Side-chain preferences of a minibinder against Legionella ribosomal protein bL25

A lone aspartate sits among the largely basic and uncharged residues of the site studied here, on the large ribosomal subunit protein bL25 of Legionella pneumophila. A helical minibinder of 90 residues was varied against this surface, with each trial built on and compared with the best design so far. All structures and binding outcomes came from computational prediction, and none was measured.

Target sequence: MSTIQLEAQSRTDMGKGASRRLRRLENKVPAVIYGGSKKPMAIHFSHNKVIKALETESIYSSVFDITVDGKVEHVILKALQRHPYKPIVLHMDLQRVSSKDILVKLVPVHFINEEQSPGIKAGGIVQHTMTQVEIRCQAKDLPEFIEVDMSKVGMDDVVHLSDLKLPKGVQLTVDVTDGSHDAPVVSIHAAKVSSTELEETPEVPASAVPTTDQGESAE

Starting binder sequence: GLREQLNRLIRLGRSDNESIFEVAYEDFEELLEALDEEDREELREILEEQKEEVEEFIFEELDKDRPNEEVLDELQEQYTVIMMFIRAAQ

A model of the two together, with the target as the first chain:
Amino acid sequence: MSTIQLEAQSRTDMGKGASRRLRRLENKVPAVIYGGSKKPMAIHFSHNKVIKALETESIYSSVFDITVDGKVEHVILKALQRHPYKPIVLHMDLQRVSSKDILVKLVPVHFINEEQSPGIKAGGIVQHTMTQVEIRCQAKDLPEFIEVDMSKVGMDDVVHLSDLKLPKGVQLTVDVTDGSHDAPVVSIHAAKVSSTELEETPEVPASAVPTTDQGESAE
Amino acid sequence: GLREQLNRLIRLGRSDNESIFEVAYEDFEELLEALDEEDREELREILEEQKEEVEEFIFEELDKDRPNEEVLDELQEQYTVIMMFIRAAQ
């Protein structure tokens, strides 16, 4: 379970001798927190705790909480500067996010209860077509991941974006109601002995206007 | 010109005195408001250039057999002020 817990001290604490005496690149990470209709503030974190937090992949894409002088702030990692070959973080930029701010983020998909899937029990092969889904929500509603319950997914079934159970307040950024953008997320297929199914459906990326509602069939 | 004014504000922003630090930030905001968009873009470029220069000094110091902690602390403070100005200028 990735829980991000970072404590920061503001620049006001820099007038305290302890903060200056402990200041080294190996011991602390300077940062700026900005946004939220407040002035930018210089803060710093313990370097070891930052390094540990950065091991969590979601810190780069998720809203997380920090404590600044005992007060909780909701932030997103906006930029990160680090040494190219030493394990040293030079600086972090954090943007305050209010609970009502609308965010667009890619969140991972977690497939649960696969052992209960009738298709998997029947020897089907699972194809995870999407491992991340782009969503829109208020910052307070941002999930760490979207769960897909495989317990009722059978042989030759396809779970599409429209079939996802989204947490309250979470929407997809694509319109799935007309079917043309209702991409598959996961499917189960019968095991096959070699065939000519090497046909790839290349994404039509380069020619396209990314916002076009084209009737591309995805299956 | 702009580079000289920016250098002065960065020096003020490195102050341990919180009141002087706040004045430096407010003066930077006033500078931004007085500039047209073309000069603001120039200011952003100067800030990025100075950010990269300070990064190089930090990396050079870290590569020494015995890095000087006071030098690193001063460079780190300068880097923080520069980043604050970059964010304000966006």

The first trial introduced Asp16Tyr in a binder loop, where the aspartate had no consistent contact with the target. The design ranked about the same and was set aside. It could not be placed reliably on the target, leaving the role of the tyrosine unknown.

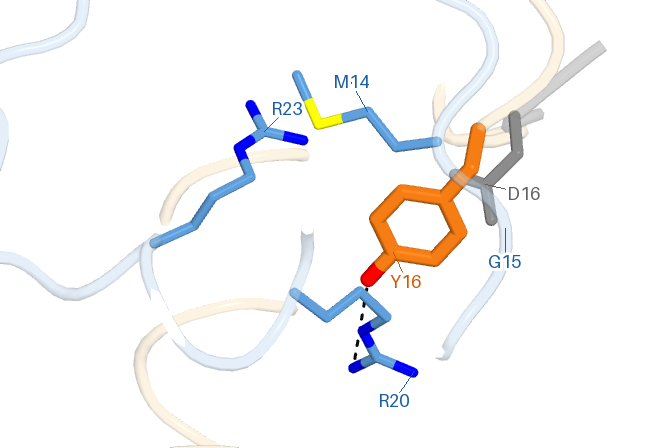
Asp16Tyr, with the old side chain in gray, the new in orange, and target Met14, Gly15, Arg20 and Arg23 in blue. Only one of the repeated predictions is pictured each time, with dashes for its possible hydrogen bonds; some don't hold up in repeat predictions, and the text doesn't count them.

Met84Glu replaced a helix 4 methionine that rested on target Val32 and Pro40. This variant ranked worse and was dropped. No dependable binding mode emerged, but a carboxylate probably suited this nonpolar patch poorly, since burying a charge strips it of water.

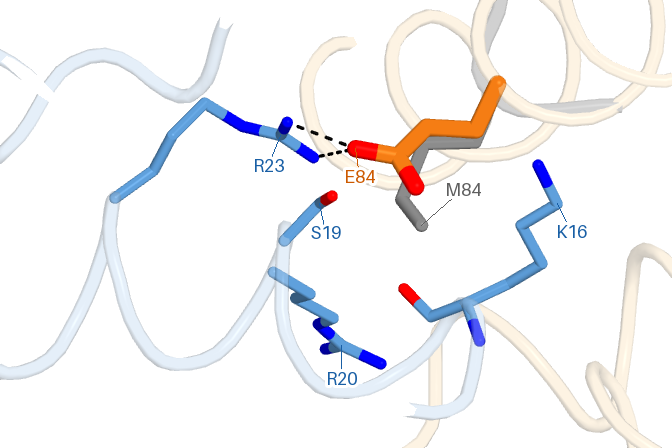
Met84Glu, with the earlier binder superposed on the new pose, near target Lys16, Ser19, Arg20 and Arg23.

The next trial combined Gln50Lys, Glu70Asp, Met84Ile and Arg87Tyr. Binder Gln50 in helix 3 and Glu70 in helix 4 had no regular partners, Met84 lay on target Val32 and Pro40, and Arg87 touched target Tyr34 while forming a salt bridge with the site's aspartate, Asp93. The combination ranked better, and all four mutations were kept. Ile84 retained the methionine's partners and added target Ala42, while Tyr87 lay against Tyr34 and hydrogen-bonded to Asp93. Lys50 and Asp70 remained unengaged, so a closer fit at positions 84 and 87 was the likelier cause, although neither mutation was tested alone.

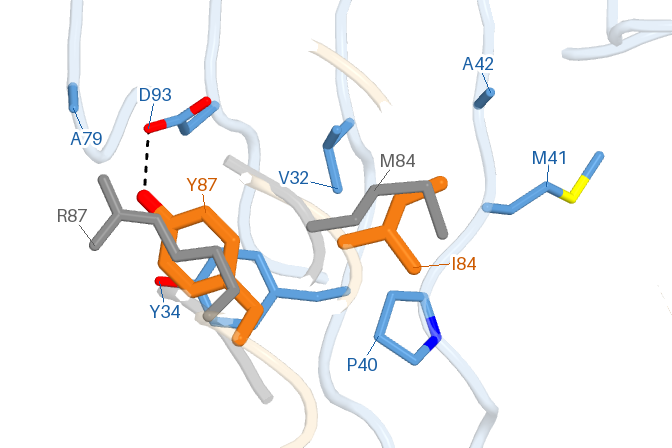
Arg87Tyr and Met84Ile among target Val32, Tyr34, Pro40, Ala42 and Asp93.

Leu62Tyr altered a helix 3 leucine that touched target His83 and made a backbone hydrogen bond to target Lys86. The ranking hardly moved, and leucine stayed. Tyrosine contacted target His83, Ile88 and Leu90, but binder Tyr25 left target Pro40, so gains and losses may have cancelled.

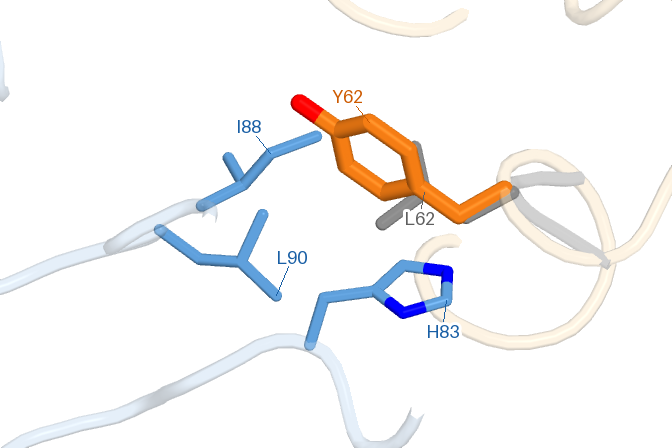
Leu62Tyr, with the earlier binder superposed on the new pose, beside target His83, Ile88 and Leu90.

In the same helix, Phe59Arg exchanged a ring that lay against target Pro84 and Leu90. The result ranked worse and was discarded. Arginine found no lasting partner and the binder shifted, with its Tyr25 and Ile84 both leaving target Pro40. A nonpolar side chain here apparently helped to keep the binder seated.

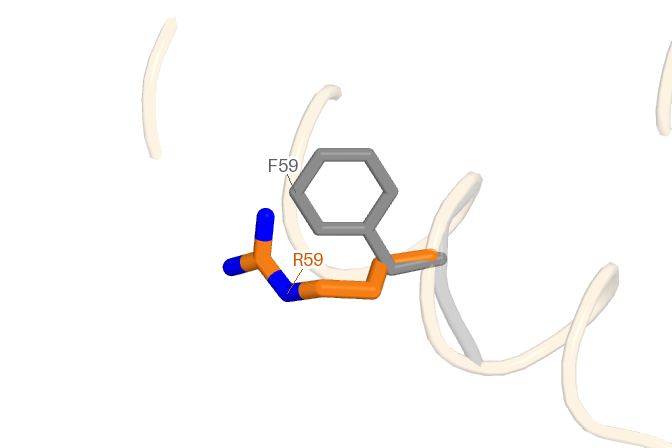
Phe59Arg, with the earlier binder superposed on the new pose and no target residue near enough to draw.

Lys51Arg changed a helix 3 residue with no persistent target contact. It ranked slightly better and was carried forward. Arg51 was likewise unengaged. Elsewhere, binder Tyr87 gained target Val32 and Pro40, and binder Ala88 reached Pro40, but the contacts did not show how the mutation caused this.

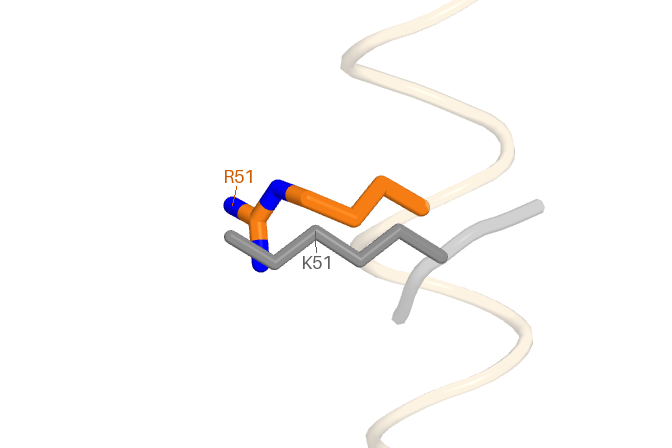
Lys51Arg, with no target residue near enough to draw.

Leu62Arg, Glu69Arg, Asp73Glu and Tyr87Arg were then made together. Binder Leu62 had touched target His83, while Glu69 and Asp73 in helix 4 both paired with target Arg24. Binder Tyr87 had contacted target Val32, Tyr34, Pro40 and Asp93. The design ranked far worse and was abandoned. Its placement was too uncertain to assign contacts, though adding three arginines opposite an already basic surface plausibly caused repulsion.

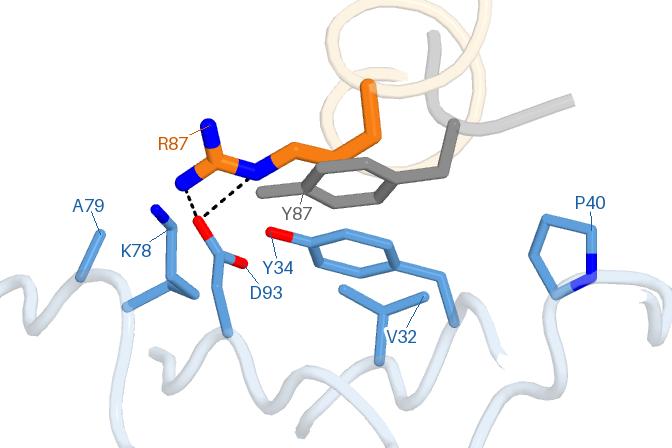
Tyr87Arg with target Val32, Tyr34, Pro40, Lys78, Ala79 and Asp93.

Another trial repeated Glu69Arg, Asp73Glu and Tyr87Arg, acting on the same helix 4 contacts, and added Ala24Gly at a helix 2 position without a target partner. This set ranked worse and was not kept. In a shifted pose, binder Arg69 paired with target Glu26, Glu73 with target Arg21, and Arg87 with target Asp93. These salt bridges seemingly failed to replace the Arg24 pairings and the broad contact of the tyrosine, and glycine may also have loosened its helix. The individual effects could not be separated.

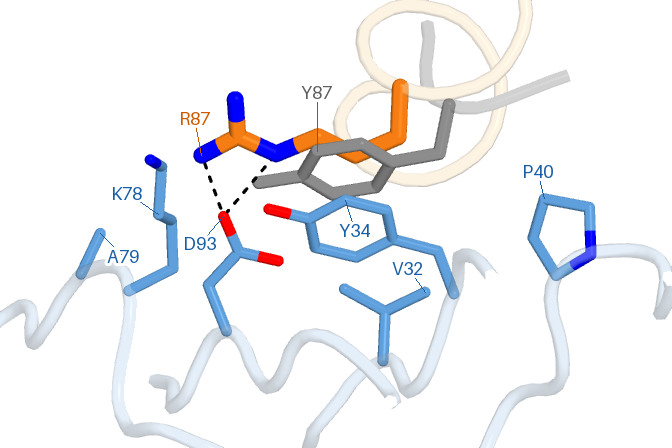
Tyr87Arg in this variant, with target Val32, Tyr34, Pro40 and Asp93.

Phe59Ile again replaced the ring lying on target Pro84 and Leu90. Ranking slightly better, it became the best design so far. Isoleucine held both contacts and added target His83, and binder Asp63 formed a salt bridge with target Lys86, although the contacts gained with Lys51Arg disappeared. Together with the arginine result, this suggested that position 59 needed hydrophobicity but not an aromatic ring.

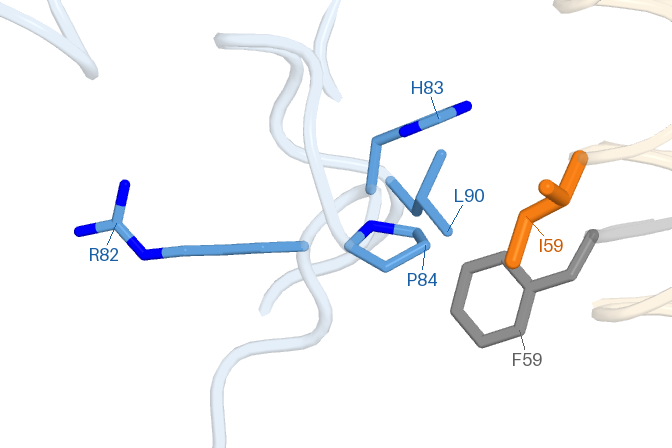
Phe59Ile beside target Arg82, His83, Pro84 and Leu90.

Tyr25Trp enlarged a helix 2 residue resting on target Lys39 and Pro40. The variant ranked worse, so tyrosine remained. Tryptophan touched the same pair, but the binder moved, losing the backbone hydrogen bonds from its Arg14 and Ser15 to target Arg11. The larger ring perhaps fitted only by displacing the binder.

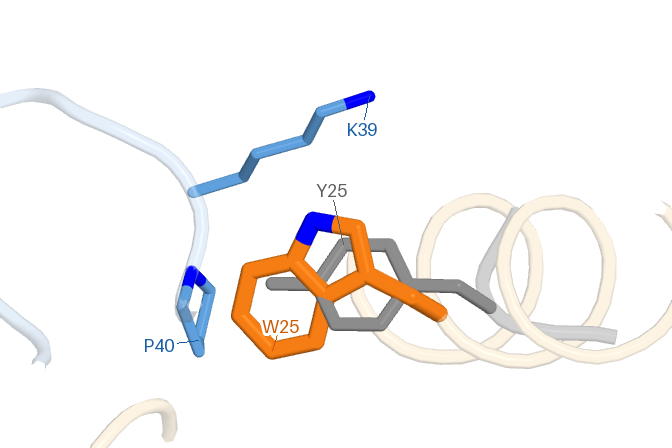
Tyr25Trp against target Lys39 and Pro40.

In helix 4, Thr80Ile replaced a threonine in contact with target Ala42. The design ranked level with its parent and was not retained. Isoleucine lay on target Pro30 instead, possibly an even exchange of small nonpolar contacts.

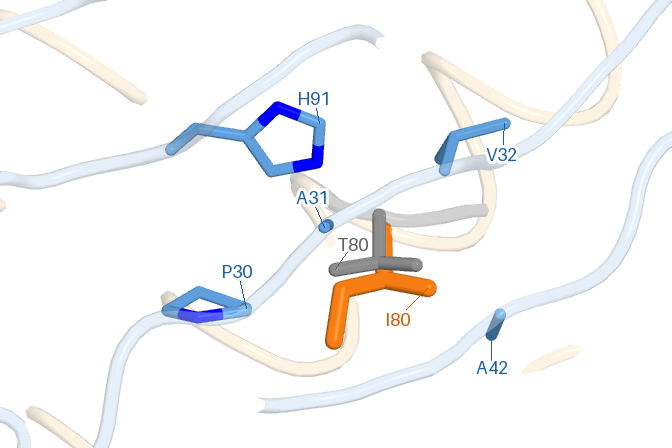
Thr80Ile among target Pro30, Ala31, Val32, Ala42 and His91.

Glu55Leu changed a helix 3 glutamate that only grazed target Gln81 and Leu90. This mutation ranked better and was adopted. Leucine was just as marginal in its contacts, while binder Phe21 regained an earlier contact with target Arg11. Removing a charge beside nonpolar Leu90 may have helped, but the contacts alone did not explain the gain.

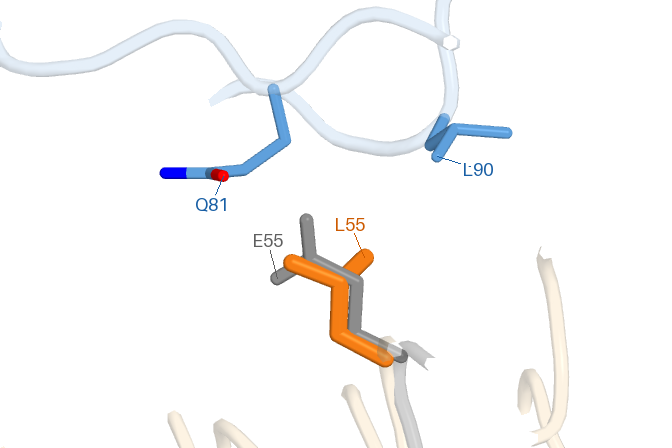
Glu55Leu near target Gln81 and Leu90.

Arg14Met, Phe57Met, Glu77Asp and Ile86Tyr were tested as a group. Binder Arg14 had made a backbone hydrogen bond to target Arg11 and Glu77 had paired with target Arg20, whereas Phe57 and Ile86 had no stable partners. The ranking was essentially unchanged, and none was kept. Met14 only brushed Arg11, Asp77 switched to target Arg24, and the other two stayed unengaged. Losses around Arg11 may have offset new contacts at target Gln81.

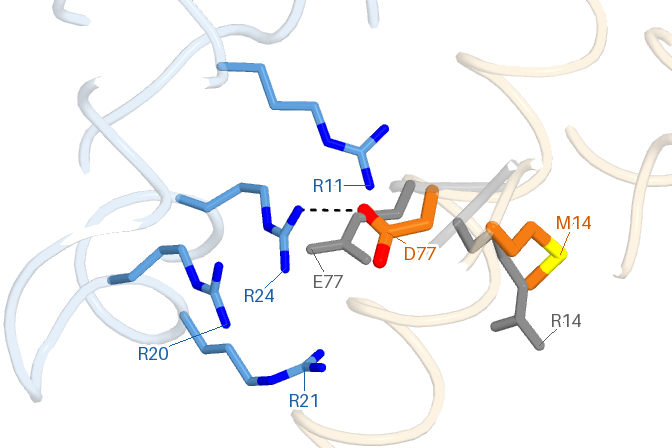
Glu77Asp and Arg14Met with target Arg11, Arg20, Arg21 and Arg24.

Leu62Tyr was tried on the updated design, where leucine still touched target His83 and bonded through its backbone to target Lys86. Again it ranked about the same and was left out. Tyrosine kept the backbone bond and traded His83 for target Ile88 and Leu90, suggesting that either bulky, uncharged residue served.

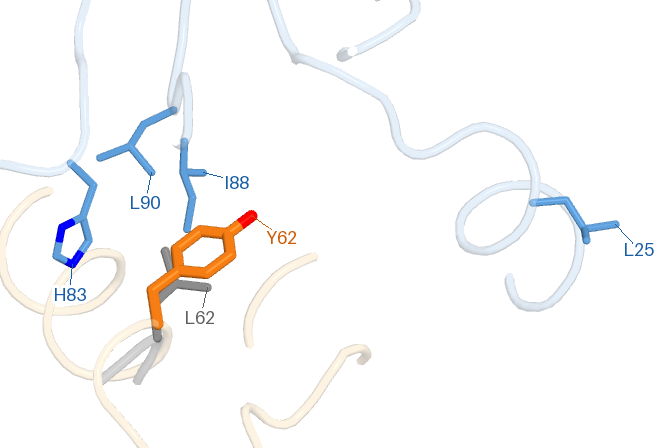
Leu62Tyr with target Leu25, His83, Ile88 and Leu90.

Met83Arg replaced a helix 4 methionine lying against target His91. The design ranked slightly better, and the mutation was retained. Arginine preserved that contact and formed a salt bridge with target Asp93, probably because its long aliphatic stem could substitute for methionine while its charged tip reached the carboxylate. Binder Asp16 also paired with target Lys16.

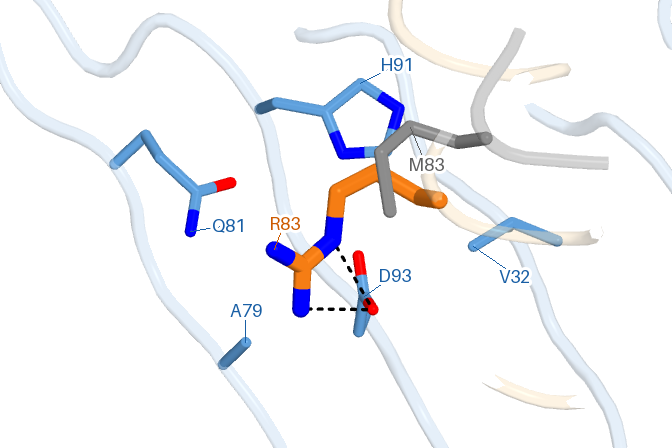
Met83Arg among target Val32, Ala79, Gln81, His91 and Asp93.

This was the best design overall, carrying Gln50Lys, Lys51Arg, Glu55Leu, Phe59Ile, Glu70Asp, Met83Arg, Met84Ile and Arg87Tyr. It ranked far better than the start, and its interface was predicted with moderate confidence.

Final binder sequence: GLREQLNRLIRLGRSDNESIFEVAYEDFEELLEALDEEDREELREILEEKREEVLEFIIEELDKDRPNEDVLDELQEQYTVIRIFIYAAQ

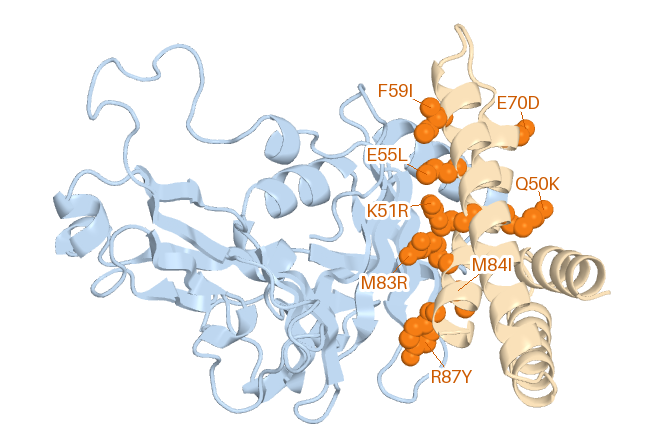
The final complex, with the target in pale blue, the binder in pale orange and side chains that differ from the start as orange spheres.

The predictions favored an interface carried mainly by helices 3 and 4, with nonpolar side chains at binder position 59, against target His83, Pro84 and Leu90, and at position 84, against target Val32 and Pro40. Leucine was preferred to glutamate at 55, and 62 accepted leucine or tyrosine. Around target Asp93, the favored arrangement was arginine at 83 for the salt bridge and tyrosine at 87 on target Tyr34. Acidic residues at 69, 70 and 73 complemented target Arg20 and Arg24, although these positions, like 87, were changed only in combinations. The predictions argued against glutamate at 84, arginine at 59, tryptophan in place of tyrosine at 25 and, less certainly, several added arginines facing this basic target.